The starting design was a nanobody modeled against a YdhG-like domain-containing protein, resting on the target with both its CDR loops and one face of its framework.

Target sequence: MATVDEFLDSLSPREHRAKLEEILNWVARTWPEMELVVKWNQPMFLHHGTFIIGFSAFPKNIAVAPEPALIDRMRGDIEASGYTTTQRLFRIGWTDPIDYSLLTRIIETQISEKATVTTLWRP

Starting nanobody: EVQLVESGGGLVQPGRSLTLSCAASGFTVSSYETGWYRQAPGKQRELVAAIYGSSTDYADSVKGRFTISRDNAKNSIYLQMNSLRPEDTALYYCARFRLSGNRARFVWGQGTQVTVSS

The predicted pose of the binder on its target:
């Protein structure tokens, strides 16, 4: 199983490493009750065993995965921040500013909506 | 051995100010992310303010009212809390934070109680 350090060390150039490290540190320090795990070579945050949000790296962007139901609910807000979406993820370009207010709303919405979920994914 | 010791909590009336202090030992505060967290009864512990390098981060609910600072000579961090409100009532913890290995790693102090009430 990869570690967060191994995931970050796999990133090139150094600017990509720094940007993802900033996001991961911010999530982890802001919600200390969440558990960080690395699965499928990507960091994922869990809250009481259920998936909240995951991050991965592509050549042109960071991919952020907060589950399709969240994407559907918040697509307008996500796109208003300047990020493109798919059904399952949205993209933060490596030179785009990180919209921490959006990320906060996404994470808190996931925590709230999944408060009684004990399985990894939404039922 | 790493330790964080908070002080400065108490009972105050709304609109008043308090300063919390956190003395660190066993590590250099300027070399780590450190911050203040709070936990009200029945709620999860939440970030109040963090400091690392030249950067700070604040919860939206305290922006403009609270200020985190660091004194490297005293190896301490502080939280200036102005315009206190009843909803600021909580146990306040000093913390050191670092991602290492496959998890987030926190070191917590014992906490200092802040109660804002008429």

All structures and binding effects here were computed and would need confirming by experiment. Residues are numbered sequentially along each chain, not by an antibody scheme.

The binder's E33, in CDR1, formed a salt bridge with R29 on a target helix. Binder Y52, in CDR2, hydrogen-bonded to the same arginine, and framework Y37 to its backbone. From CDR3, F97 and L99 covered target L24, N25, A28 and L36, while G101 made backbone hydrogen bonds to target V4 and D5. Binder Y37, F106 and W108 gathered around target P32.

## Mutant 1: positions 57 and 106

When D to S at position 57 and F to P at position 106 were modeled together, the complex was greatly destabilized. Binder D57, in CDR2, had only grazed the target, whereas F106, in CDR3, had rested on target P32. The mutant could not be placed reliably. Proline may have removed packing or distorted the loop, but neither mutation was tested alone.

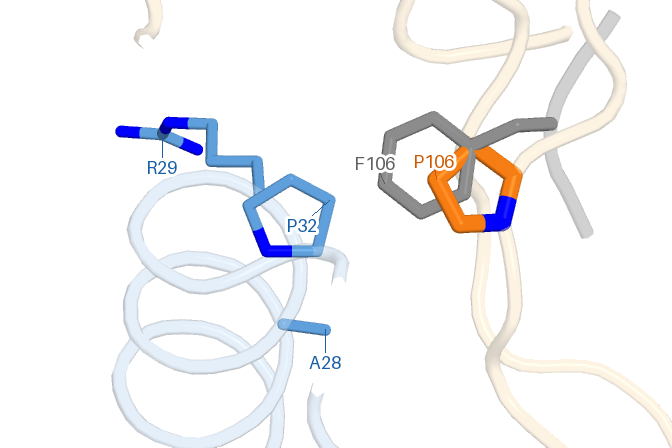
F to P at position 106 beside target A28, R29 and P32, with the old side chain gray, the new one orange and target residues blue. Only one of the repeated predictions is pictured each time, with dashes for its possible hydrogen bonds; the text goes by what most predictions agree on, which may be fewer bonds.

## Mutant 2: position 99

In this binder, L to I at position 99 boosted predicted binding. The CDR3 residue kept its contacts with target L24, N25 and L36 and added V4 and A28. Isoleucine branches nearer the backbone, a shape that probably suited this largely nonpolar patch. The mutant became the incumbent, the best design so far and the basis for further mutation.

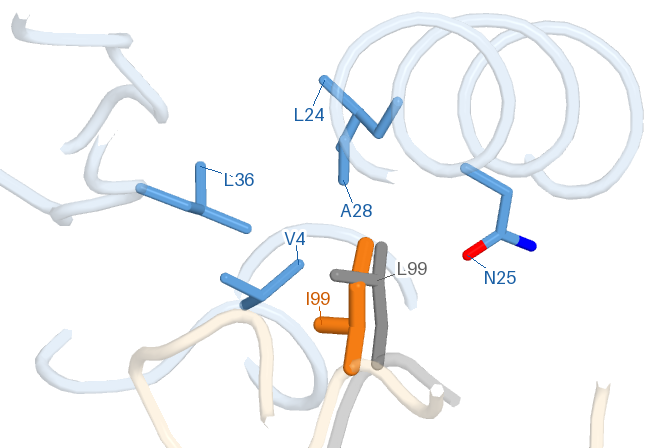
L to I at position 99 among target V4, L24, N25, A28 and L36.

## Mutant 3: position 103

All told, the variant with R to S at position 103 was predicted to bind far more weakly than the incumbent. Either CDR3 side chain merely brushed target L36. Binder L47 lost its packing against target R29, but G101 and N102 gained contacts, so the interface offered no clear explanation.

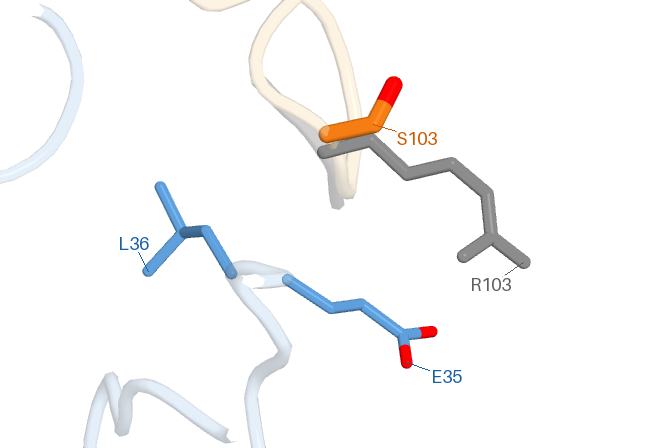
R to S at position 103 near target E35 and L36.

## Mutant 4: positions 57 and 97

Modeling D to Q at position 57 with F to L at position 97 stabilized the complex, and both mutations entered the incumbent. Binder D57 had by now formed a salt bridge with target R29; glutamine instead packed against R29 and hydrogen-bonded to it and T30. The smaller L97 kept target A28 and R29 but released N25. Neither mutation could be credited separately.

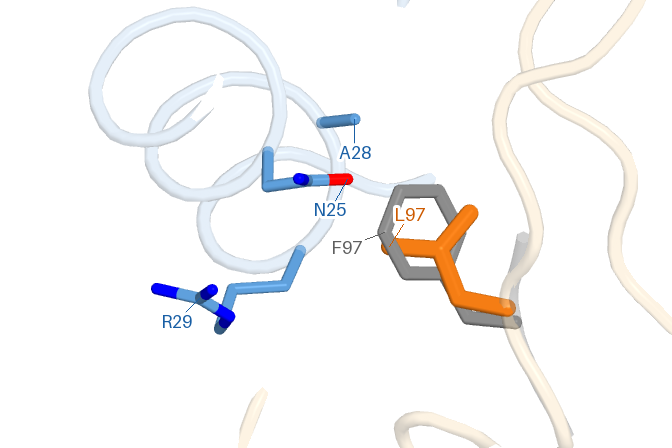
F to L at position 97 beside target N25, A28 and R29.

## Mutant 5: positions 57 and 102

Together, Q to D at position 57 and N to S at position 102 sharply reduced predicted binding. Aspartate restored the salt bridge with target R29 but gave up the hydrogen bond to T30. That exchange may have been costly, although the CDR3 mutation could also have contributed despite making only glancing contacts before and after.

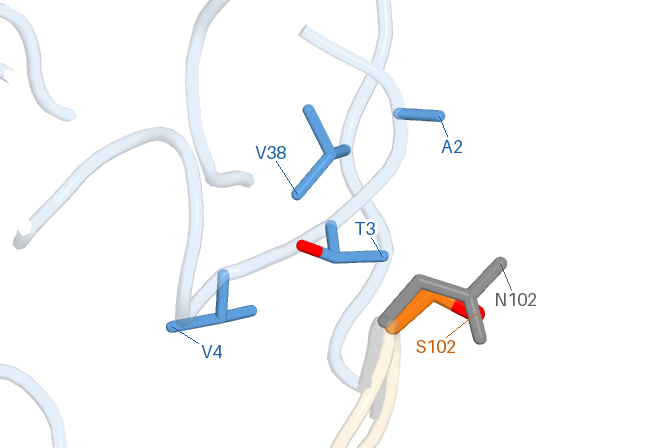
N to S at position 102 near target A2, T3, V4 and V38.

## Mutant 6: position 103

The variant with R to V at position 103 was expected to bind more weakly. Arginine had skimmed target V4 and L36, and valine skimmed only L36. Nearby, binder I99 lost target L24, and binder A104 lost its contact with target L36. Since serine had also failed here, arginine may have supported the loop's shape indirectly.

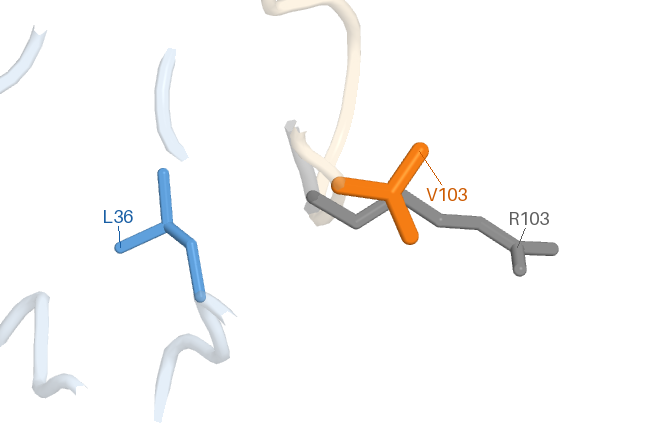
R to V at position 103 near target L36.

## Mutant 7: position 57

When Q to E at position 57 was modeled, the complex was destabilized. Glutamate, nearly the same shape as glutamine, made a salt bridge with target R29. However, it lost the hydrogen bond to target T30 and brought a negative charge close to target E22. These costs probably outweighed the new attraction.

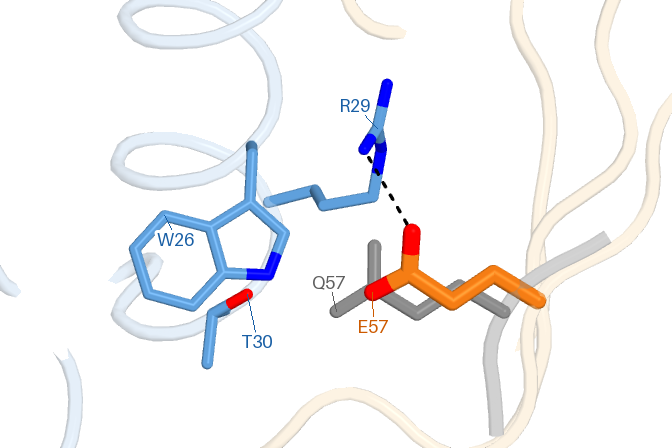
Q to E at position 57 beside target W26, R29 and T30.

## Mutant 8: position 52

In this binder, Y to E at position 52 greatly reduced computed binding. Tyrosine had lain against target R29, which glutamate scarcely reached. An aromatic ring offers arginine a broad surface, and a complementary charge apparently could not replace it.

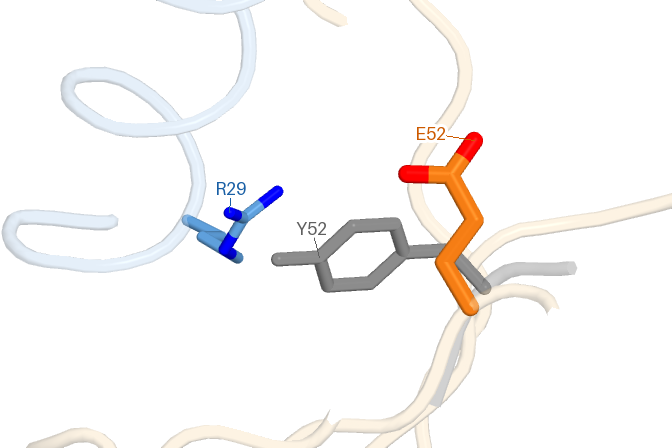
Y to E at position 52 beside target R29.

## Mutant 9: position 101

Overall, the variant with G to P at position 101 bound far more weakly in the model. Glycine had hydrogen-bonded through its backbone to target V4 and D5; proline bonded only to D5, and binder I99 also lost target V4. Proline lacks an amide hydrogen and restricts the backbone, either of which could have spoiled the fit.

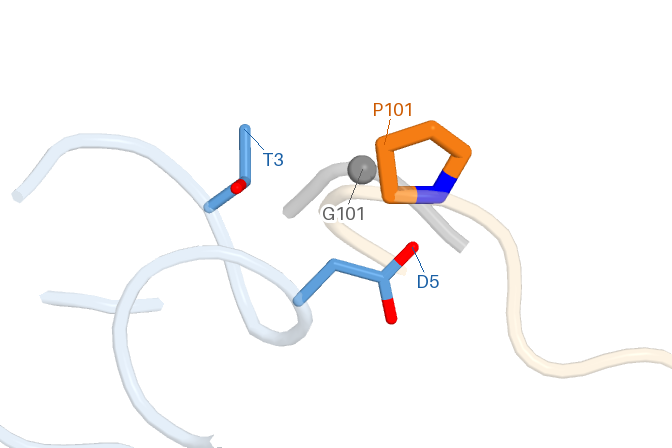
G to P at position 101 near target T3 and D5.

## Mutant 10: position 33

With E to Y at binder position 33, the modeled complex was strongly destabilized. Tyrosine hydrogen-bonded to target E22 and packed against N25 and R29, but the salt bridge to R29 disappeared, as did binder Y52's packing there. The charge pair seemed worth more than the contacts replacing it.

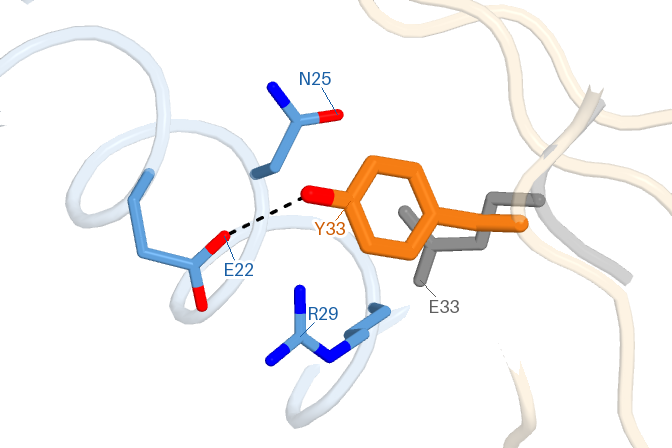
E to Y at position 33 beside target E22, N25 and R29.

## Mutant 11: positions 52 and 104

Combining Y to W at position 52 with A to M at position 104 steeply reduced predicted binding. Tryptophan still lay against target R29, and methionine extended alanine's contact with target L36 to A28 and F45. The contacts did not explain the decline, though either larger side chain might have introduced strain.

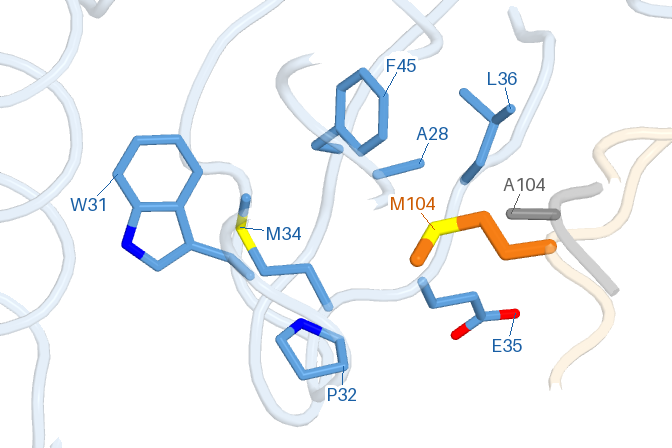
A to M at position 104 among target residues including A28, L36 and F45.

## Mutant 12: position 50

The variant with A to D at position 50 was predicted to bind much more weakly. This CDR2 alanine had just grazed target R29, and the mutant yielded no trustworthy binding arrangement. Perhaps the site could not accommodate a larger, charged group, even near an arginine.

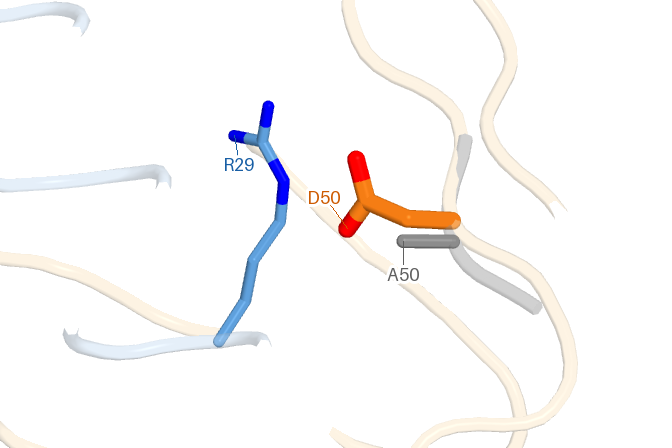
A to D at position 50 near target R29.

## Mutant 13: position 57

When Q to M at position 57 was modeled, the complex was severely destabilized. Methionine preserved packing against target R29 but lost the hydrogen bonds to R29 and T30. Taken with the acidic replacements, this suggested that the site preferred a polar, uncharged side chain.

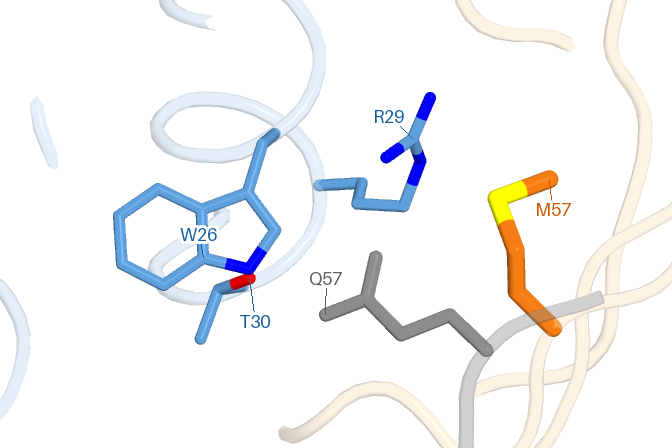
Q to M at position 57 beside target W26, R29 and T30.

## Mutant 14: position 102

In this binder, N to F at position 102 lowered predicted binding. Phenylalanine packed against target L36, which asparagine had only brushed. Elsewhere, binder L47 and Q57 stopped packing against target R29, and binder Q44 lost a hydrogen bond to target H48. Accommodating the ring may have disturbed the wider interface.

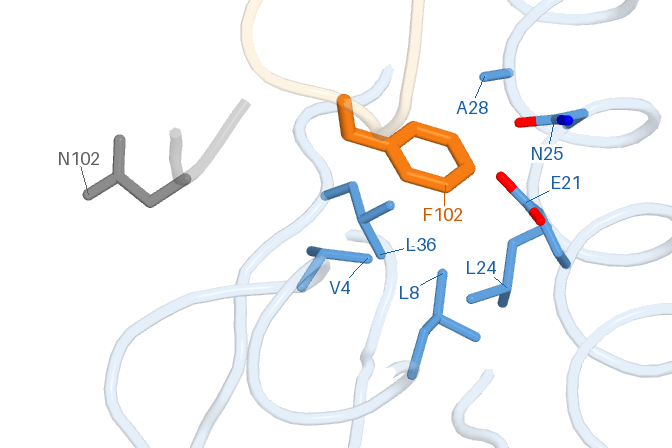
N to F at position 102, with the old binder laid onto the new pose, near target residues including V4, L24 and L36.

## Mutant 15: position 106

All told, the variant with F to W at position 106 was predicted to bind more strongly, and it became the incumbent. The larger ring kept target P32 and also reached R29, plausibly covering that surface more fully. Binder Y37 regained a hydrogen bond to target R29's backbone, and binder R45 met target E33, although binder L47 lost its packing against R29.

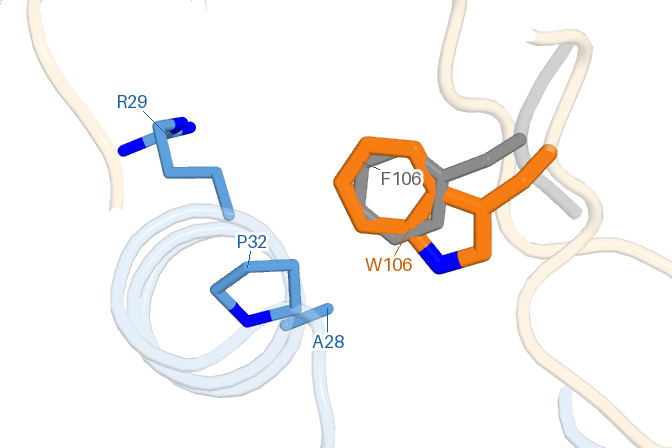
F to W at position 106 beside target A28, R29 and P32.

## Mutant 16: position 52

Modeling Y to Q at position 52 greatly destabilized the complex. Tyrosine had both packed against and hydrogen-bonded to target R29, whereas glutamine hardly met it. As with glutamate, a flexible polar side chain seemed a poor substitute for the ring.

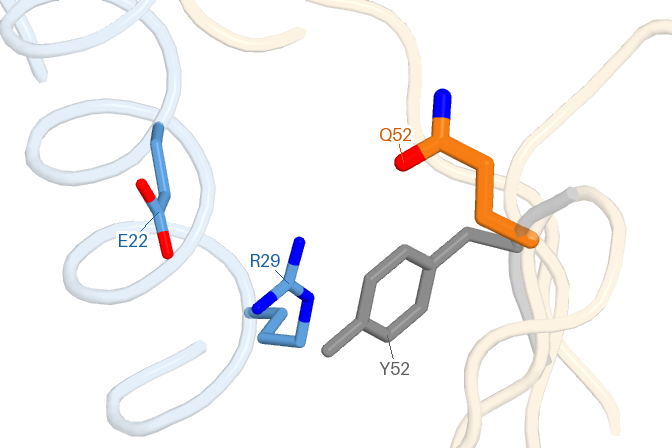
Y to Q at position 52 near target E22 and R29.

## The resulting design

Mutant 15 was the best overall and was predicted to bind far better than the starting nanobody. It carried D to Q at position 57, F to L at position 97, L to I at position 99 and F to W at position 106.

Final sequence: EVQLVESGGGLVQPGRSLTLSCAASGFTVSSYETGWYRQAPGKQRELVAAIYGSSTQYADSVKGRFTISRDNAKNSIYLQMNSLRPEDTALYYCARLRISGNRARWVWGQGTQVTVSS

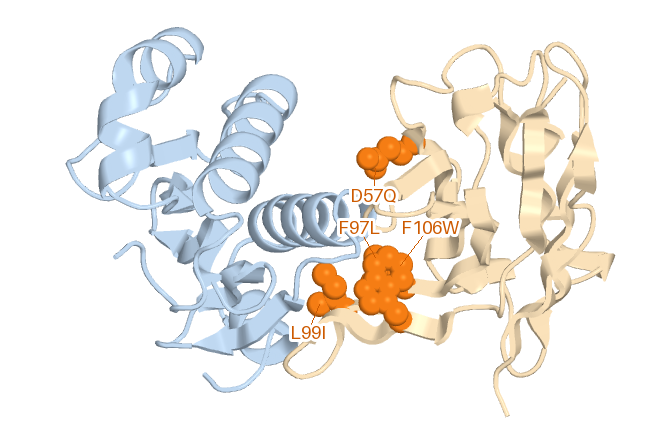
The final complex, with the target pale blue, the binder pale orange and side chains that differ from the start as orange spheres.

The predictions favored a binder that surrounded target R29 with distinct partners: an acid at position 33, tyrosine at 52, and a neutral glutamine at 57 that also reached target T30. They favored isoleucine at 99 on the patch around target V4, L24 and L36, and tryptophan at 106, joining binder Y37 and W108 at target P32. Leucine at 97 was accepted, though never tested alone.

The predictions also favored keeping glycine at 101 for backbone pairing with target V4, along with the binder's lightly contacting A50, N102 and R103. They argued against proline at the CDR3 sites tried, against acids at 50, 52 or 57 despite the nearby arginine, and against assuming that a larger side chain with added contacts would improve the design.